The target is a pilus assembly protein from Acidobacteriota: MEFLLSIMTVMFVLFWMWEGTMVVYTYSVLSDSAKEGVRYAMVHGPGNSNCSGPAPSTSSACPDPSADNVAAVVKDYAGYSFHNLSAMQVAVSYPDSTNAASNRVRVVVNYDFVPYIKLPWNPPHLKAVADGRVVN

The starting binder is a nanobody (VHH): QVQLQESGGGLVQAGGSLRLSCAASGSTDGIGPMGWYRQAPGKLRELVAAINREGKTNYADSVKGRFTISRDNAKNTVYLQMNSLKAEDTAVYYCNAYYEDYYYAATYWGQGTQVTVSS

The predicted pose of the binder on its target:
């Protein structure tokens, strides 16, 4: 009885450590994917013929005014790392209203963590953020 | 969650005016930038006007001087005053809003409202 309870306790701890490691790994991939999205957005301002985001009044309209291409870059980067991409959402914003050079771009990646092992917990909502400024 | 409801679209003669409204409901404290986009049949969706929380505006060249975007932060409502309407302005107009709090961020879209300008 005592030996069996000790083994069950050890196995329970190992499963929790595994899920914890997976949460940290998942967050790292989300953070890296958000940064990749920002890198794309930084060079796809109004000076680029394939620009993404809300172009200023003084520039031609971007082919991608809602920045769907930025979101696609994020999802493509993350797509090989997750077992459930449908739990991933990408939000792109331009806090200064336009994608003009030196204006801010912000990429947020949301992921409702999907556990690998069924444990008695509420899996966390993960949010990774990257910020940058448009260069081009 | 945020829900956007557009209103004010319709049929108007060239040279006329319309005022579009987009009211945000739900968890509205985290709403930042809001804007208006339009999509004409057979064309890509384009930005018409955007406004951030501080009131800084951006307009497409095709509407500059004719359209005015404004917002009421207390009501979480954005308005698009469209003056001197042309046949080229005929499209479905969509409202969007960016929401962010400490835990979550998303862009929300309305269902769209039809604006038709007759010559």
């Amino acid at each position: 009885m005592e030996f069996l309870l000790s083994i069950m306790t050890v196995m329970f701890v190992l499963f929790w450590m595994w899920e914890g490691t997976m949460v940290v790994y998942t967050y790292s991939v989300l953070s890296d994917s958000a940064k990749e999205g920002v890198r794309y957005a930084m060079v796809h301002g109004p000076g680029n013929s394939n620009c993404s985001g809300p172009a200023p009044s003084t520039s031609s309209a971007c082919p991608d005014p809602s920045a769907d291409n930025v979101a696609a870059v994020v999802k493509d980067y993350a797509g090989y790392s997750f077992h459930n991409l449908s739990a991933m959402q990408v939000a792109v914003s331009y806090p200064d209203s336009t994608n003009a050079a030196s204006n801010r771009v912000r990429v947020v990646v949301n992921y409702d963590f999907v556990p690998y092992i069924k444990l008695p917990w509420n899996p966390p909502h993960l949010k990774a953020v990257a910020d940058g400024r448009v260069v081009n | 969650q945020v829900q956007l409801q557009e209103s004010g679209g319709g049929l108007v003669q060239a040279g006329g005016s319309l005022r579009l409204s987009c009211a945000a409901s739900g968890s509205t404290d985290g709403i930042g930038p809001m804007g208006w986009y339009r999509q004409a049949p057979g064309k890509l969706r384009e930005l018409v006007a955007a406004i951030n929380r501080e009131g800084k505006t951006n307009y497409a060249d095709s509407v500059k001087g004719r359209f005015t975007i404004s917002r009421d932060n207390a009501k979480n409502t954005v308005y698009l005053q469209m003056n001197s309407l042309k046949a080229e302005d005929t499209a479905v107009y969509y409202c969007n809003a960016y929401y962010e709090d400490y835990y979550y961020a998303a862009t929300y879209w309305g269902q769209g409202t039809q604006v038709t300008v007759s010559s």

All structures and outcomes described here are computed, and none has been confirmed by experiment.

Glu100Asp shortens an acidic side chain in the nanobody's CDR3 (numbering is sequential along each chain). In the starting design, which serves as the initial reference, Glu100 lies against target Arg106 and Lys127 and forms salt bridges with them. Predicted target binding is greatly diminished in this mutant, and the reference is unchanged. No reliable binding arrangement emerges. Since the charge is conserved, the reach of the side chain probably matters.

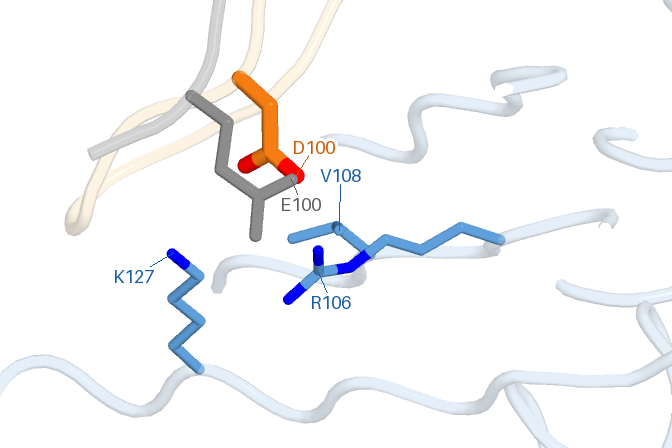
Glu100Asp beside target Arg106, Val108 and Lys127, with the old side chain in gray, the new one in orange and target residues in blue. Throughout, dashed lines are the polar contacts of just the one model drawn; some don't hold up in repeat predictions, and the text doesn't count them.

Thr107Tyr places an aromatic ring at a CDR3 position where threonine only grazes target Ala91 and Val92. In silico, the substitution should raise affinity for the target, and the mutant becomes the reference. Tyr107 rests against target Ala55, Pro56 and Ser93 and hydrogen-bonds to the backbone of Val92. The nanobody also shifts: its Pro33 meets target Pro95, and its Tyr37 moves from target Pro65 to Pro56 and Ser57. Binder Leu47 leaves target Pro54, and binder Asn58 loses its hydrogen bond to the backbone of target Ala55. Tyrosine appears to span a gap between a target loop and strand that threonine cannot fill, although the repositioning may also contribute.

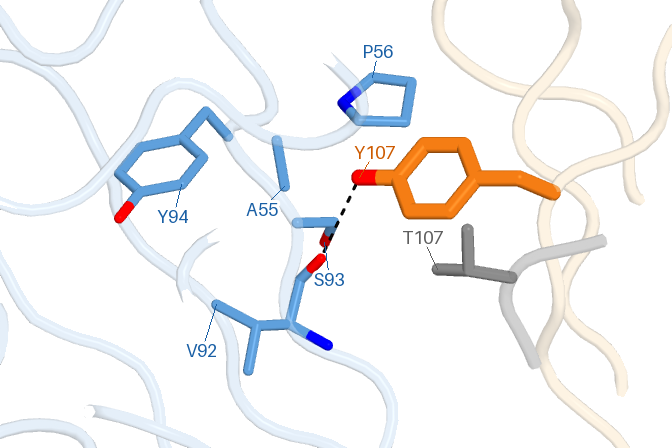
Thr107Tyr with target Ala55, Pro56, Val92, Ser93 and Tyr94.

Tyr103Asp replaces a CDR3 residue that leans on target His125 and hydrogen-bonds to it through the binder backbone. Against the target, this variant is predicted to perform far worse than the reference, and it is set aside. Its placement on the target is uncertain. Aspartate could in principle make the same backbone bond, so the likelier cause is the loss of the ring or the added charge.

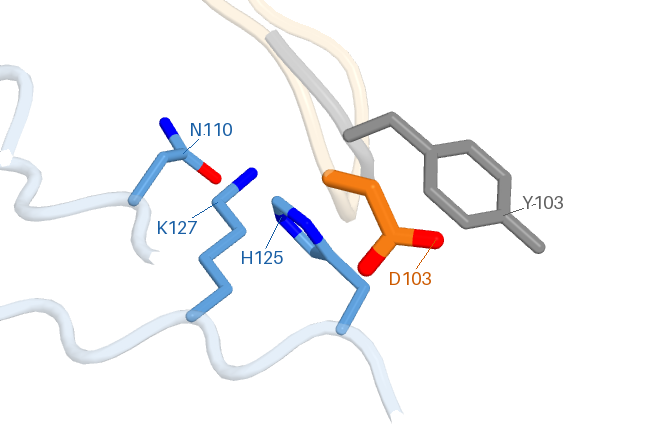
Tyr103Asp overlaid on the reference pose, with target Asn110, His125 and Lys127.

Ala50Gln lengthens a CDR2 residue that makes only marginal contact with target Ser97. Modelled target binding falls sharply, so Ala50 stays. The prediction does not settle on a complex. A light contact need not imply spare room, and glutamine may crowd either the target loop or neighbouring binder residues.

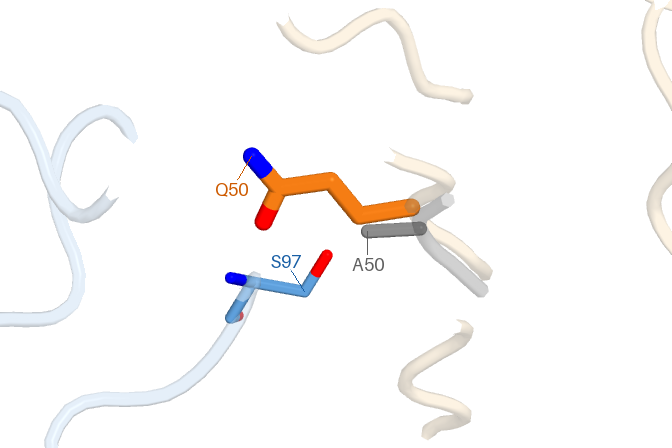
Ala50Gln next to target Ser97.

Asn58Ile puts a branched hydrocarbon in CDR2, where asparagine sits against target Ser97 and Thr98 and hydrogen-bonds to the Ser97 backbone. By computation, the substitution should lower affinity substantially, and it is not retained. No dependable pose is found. Isoleucine is similar in size but has no side-chain amide, which suggests that this polar loop needs a hydrogen-bonding partner.

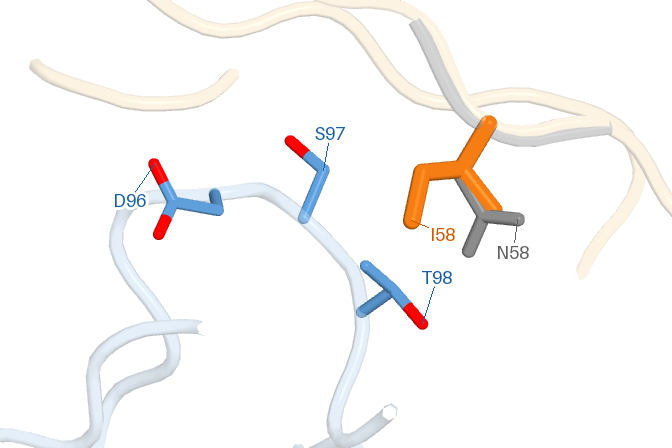
Asn58Ile overlaid on the reference pose, with target Asp96, Ser97 and Thr98.

Asp101Ala removes the carboxylate from a CDR3 residue whose backbone hydrogen-bonds to target Lys127. The variant fares much worse than the reference in prediction and is dropped. It cannot be placed on the target with confidence. A backbone contact alone does not explain this sensitivity; the aspartate may help shape the loop or complement the nearby positive charge.

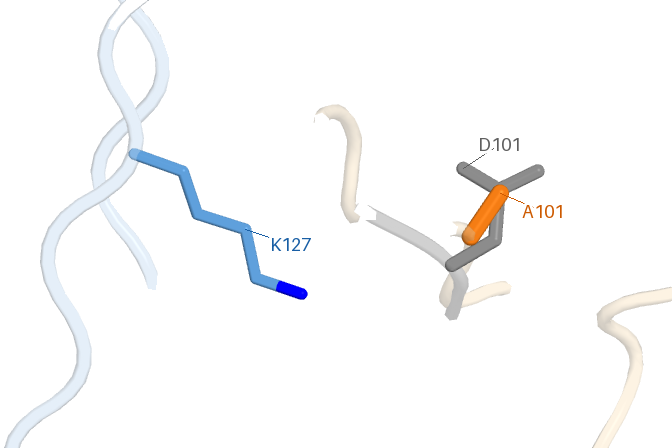
Asp101Ala next to target Lys127.

Pro33Tyr exchanges the compact CDR1 proline, which touches target Pro95, for a large aromatic residue. Computed target binding is strongly diminished, and the reference stands. The tyrosine contacts target Pro95 and Ser97, but the nanobody moves. New interactions link binder Asn58 to target Ser97, binder Tyr98 to target Pro95, and the backbone of binder Asp101 to target Arg106. Meanwhile, binder Lys56 parts from target Asp96, and binder Glu100 loses its packing and salt bridge with target Lys127. The larger ring seems to fit only at the expense of more valuable contacts.

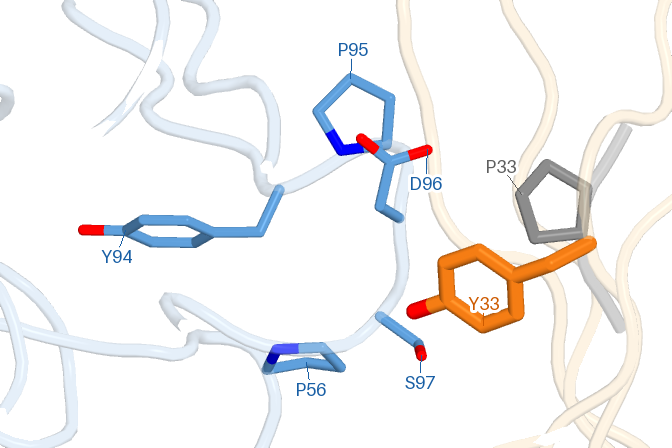
Pro33Tyr with the earlier binder overlaid on the new pose, showing target Pro56 and Tyr94 through Ser97.

Glu100Arg reverses the charge of the binder residue that pairs with target Arg106 and Lys127. The substitution is expected to reduce affinity severely and is not carried forward. The mutant has no well-defined binding mode, plausibly because repulsion replaces attraction at this basic patch.

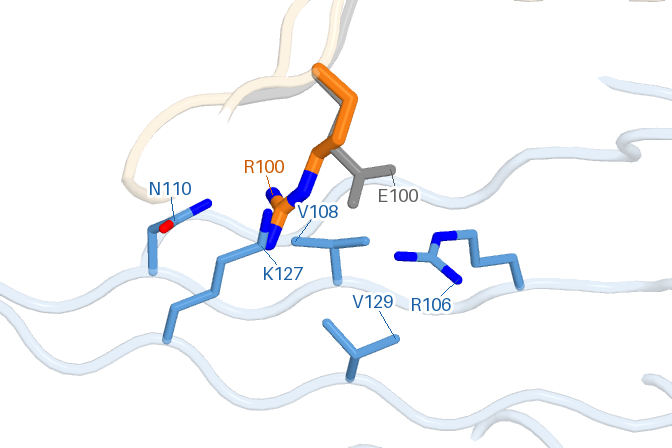
Glu100Arg overlaid on the reference pose, with target Arg106, Val108, Asn110, Lys127 and Val129.

Asp101Trp introduces a bulky indole where the binder backbone bonds to target Lys127. Against the target, the modelled variant falls far below the reference, which keeps its aspartate. No credible complex is obtained. The similar behaviour of alanine and tryptophan points to the loss of aspartate itself more than to the size of its replacement.

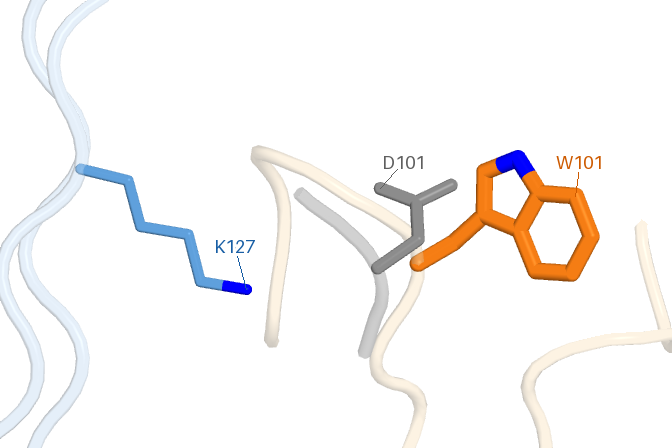
Asp101Trp next to target Lys127.

Glu100Asp is now made in the Tyr107 background, where binder Glu100 still forms salt bridges with target Arg106 and Lys127 and lies along the lysine. Predicted target binding is again greatly diminished, and glutamate is retained. This time the complex is defined, and Asp100 keeps the salt bridges. However, it no longer packs against target Lys127, and binder Pro33 loses contact with target Pro95. The extra methylene of glutamate probably lets the charges pair without disturbing the surrounding fit.

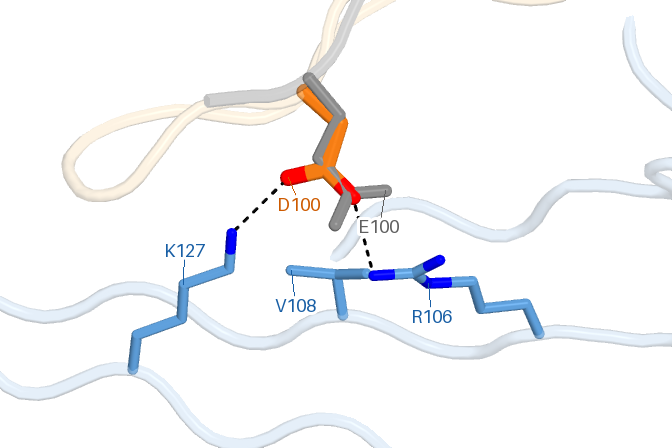
Glu100Asp with target Arg106, Val108 and Lys127.

Asn52Asp converts an amide to a carboxylate in CDR2, where asparagine hydrogen-bonds to the backbone of target Pro95. In silico, this should lower affinity for the target, so the reference is unchanged. Asp52 lacks that bond and only brushes target Arg104. Binder Asn58 gains a hydrogen bond to the backbone of target Asp96, while binder Pro33 and Lys56 lose their packing against target Pro95 and Asp96, respectively. A negative charge close to target Asp96 may be what unsettles this region.

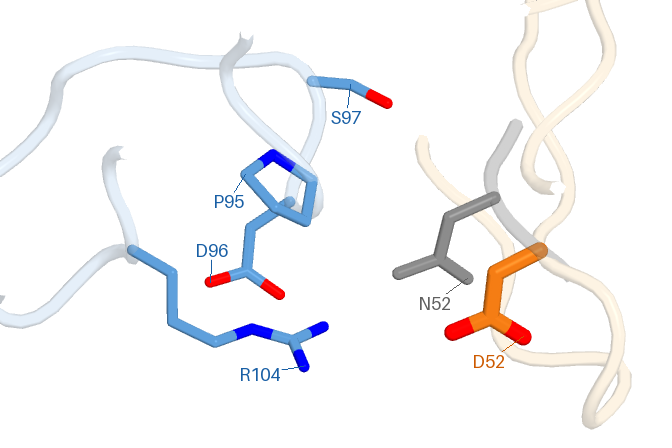
Asn52Asp with target Pro95, Asp96, Ser97 and Arg104.

Tyr104Ala strips the ring from a CDR3 residue that, in the reference, scarcely reaches target Asn110. The variant is predicted to perform on par with the reference and does not replace it. Alanine makes the same glancing contact, so the ring appears to add little in this pose.

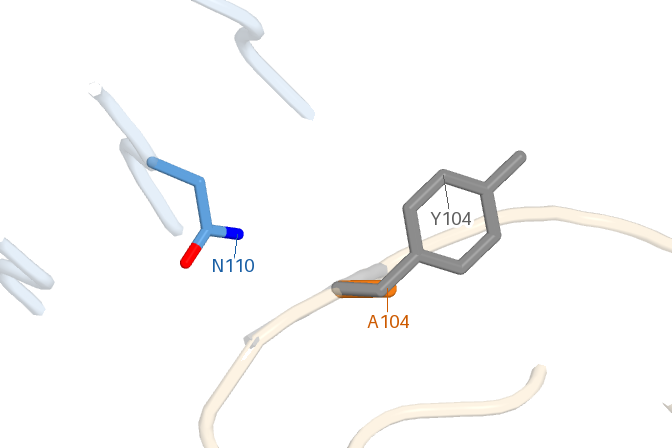
Tyr104Ala next to target Asn110.

Pro33Asp places a charge at the CDR1 position that rests on target Pro95. In this mutant, modelled target binding drops steeply, and proline is kept. The nanobody's position is left unresolved. Aspartate is a poor partner for a nonpolar ring and may also be repelled by target Asp96. Taken with the tyrosine mutant, this suggests a preference for a compact, nonpolar residue.

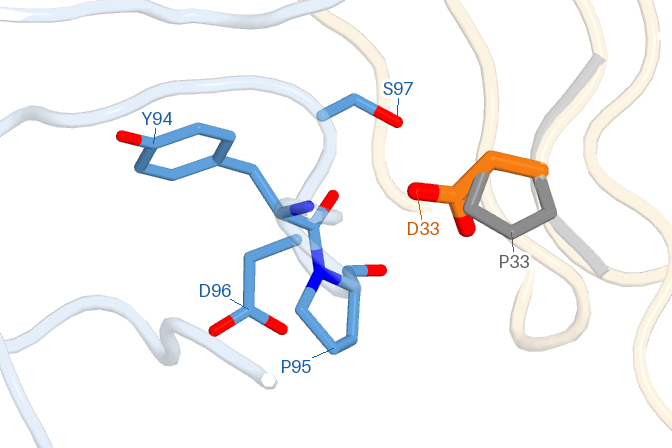
Pro33Asp overlaid on the reference pose, with target Tyr94, Pro95, Asp96 and Ser97.

Tyr104Ile substitutes a branched aliphatic side chain for the binder tyrosine that lightly touches target Asn110. The substitution is predicted to raise affinity, and Tyr104Ile+Thr107Tyr becomes the reference. Isoleucine remains at the margin of target Asn110, and the backbone hydrogen bond from binder Tyr103 to target His125 is lost, so the contacts do not explain the gain. One possibility is that a beta-branched residue favors a useful extended conformation of CDR3, which alanine would not.

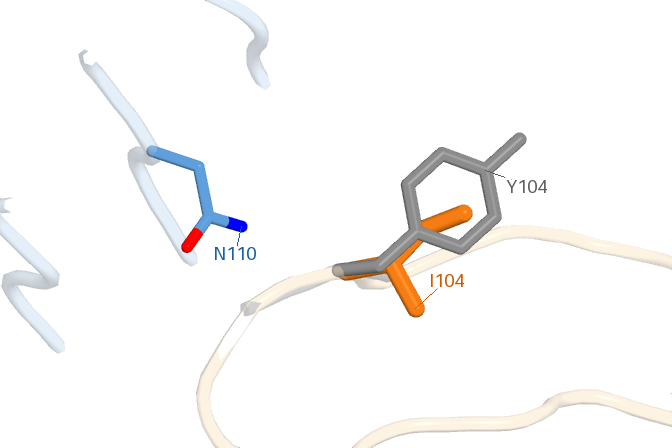
Tyr104Ile next to target Asn110.

Asn52Gly removes the CDR2 side chain that hydrogen-bonds to the backbone of target Pro95. Against the target, the variant is computed to perform better than the reference, and it takes over that role with the earlier substitutions retained. Gly52 only skims target Pro95 and Ser97, but the backbone of binder Lys56 now bonds to target Ser97, and that of binder Tyr103 regains its bond to target His125. The gain comes even though binder Glu54 approaches the like-charged target Asp96 and binder Arg45 loses a backbone bond with target Ser59. Glycine may let CDR2 settle more closely against the target loop. The asparagine's hydrogen bond thus seems dispensable, which supports charge as the difficulty with aspartate.

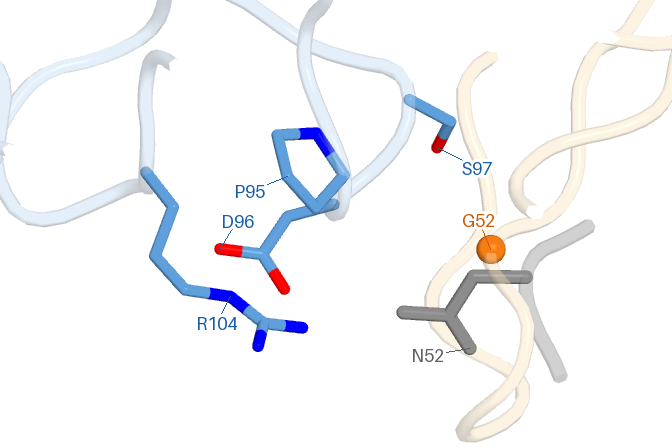
Asn52Gly with target Pro95, Asp96, Ser97 and Arg104.

Tyr107Leu puts an aliphatic side chain in place of the binder tyrosine that contacts target Ala55, Pro56 and Ser93 and bonds to the Val92 backbone. Predicted target binding is much diminished, and Tyr107 remains. The mutant yields no trustworthy pose. Hydrophobicity alone appears insufficient here, as leucine offers neither the flat ring nor the hydroxyl of tyrosine.

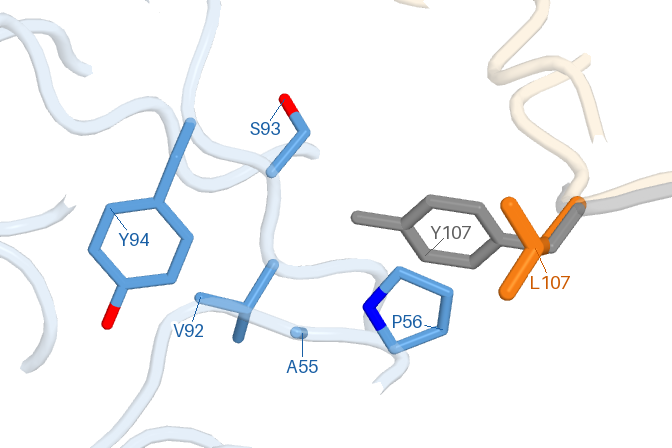
Tyr107Leu overlaid on the reference pose, with target Ala55, Pro56, Val92, Ser93 and Tyr94.

Glu100Phe replaces the binder's acidic partner for target Arg106 and Lys127 with a neutral aromatic ring. In silico, the substitution should lower affinity by a wide margin, and it is discarded. No convincing arrangement of the chains is found. Although aromatic rings can associate with arginine and lysine, that apparently cannot make up for the lost salt bridges.

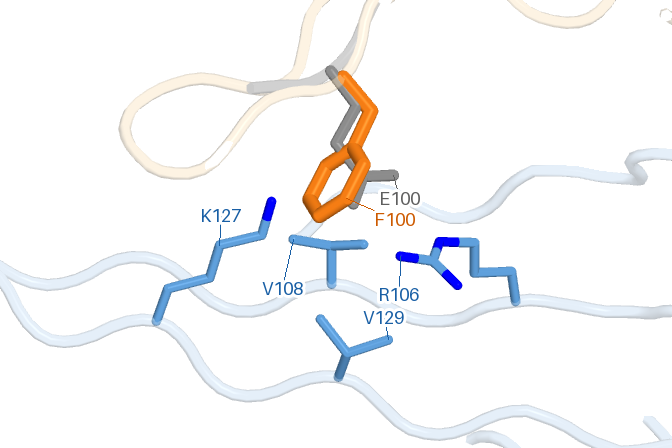
Glu100Phe overlaid on the reference pose, with target Arg106, Val108, Lys127 and Val129.

The best design overall is Asn52Gly+Tyr104Ile+Thr107Tyr, which is predicted to bind far better than the starting nanobody and has a confidently modelled interface. Its sequence is: QVQLQESGGGLVQAGGSLRLSCAASGSTDGIGPMGWYRQAPGKLRELVAAIGREGKTNYADSVKGRFTISRDNAKNTVYLQMNSLKAEDTAVYYCNAYYEDYYIAAYYWGQGTQVTVSS

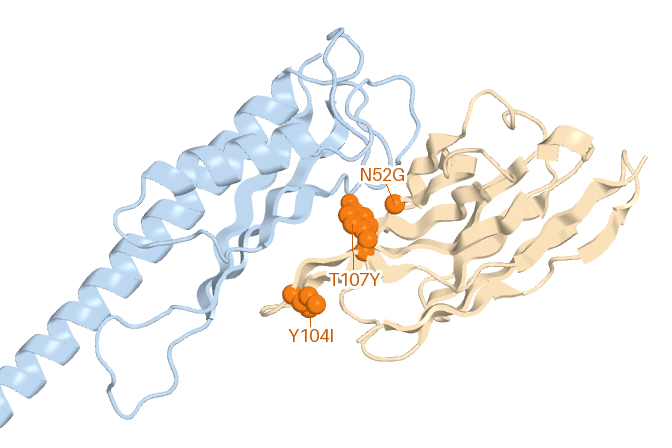
The final complex, with the target in pale blue, the binder in pale orange and the side chains that differ from the start as orange spheres.

For this target, the predictions favor a binder whose CDR3 lies across the strands, anchored at positions 100 and 107. Position 100 needs both the charge and the length of glutamate to engage target Arg106 and Lys127. Position 107 is best served by tyrosine, which fits against target Ala55, Pro56 and Ser93 and hydrogen-bonds to the Val92 backbone. Between them, binder Asp101 and Tyr103 offer backbone hydrogen bonds to target Lys127 and His125, and their side chains also appear to matter. Binder position 104 is more permissive, with isoleucine preferred over tyrosine or alanine for reasons the contacts leave open.

Along the target loop from Pro95 to Thr98, the predictions favor small, uncharged binder residues: proline at 33, alanine at 50, glycine at 52 and a hydrogen-bonding asparagine at 58. They argue against added bulk at 33 or 50, aspartate at 33, 52 or 103, and aliphatic replacements at 58 or 107. They likewise disfavor giving up the aspartate at 101, and shortening, neutralizing or reversing the charged side chain at 100.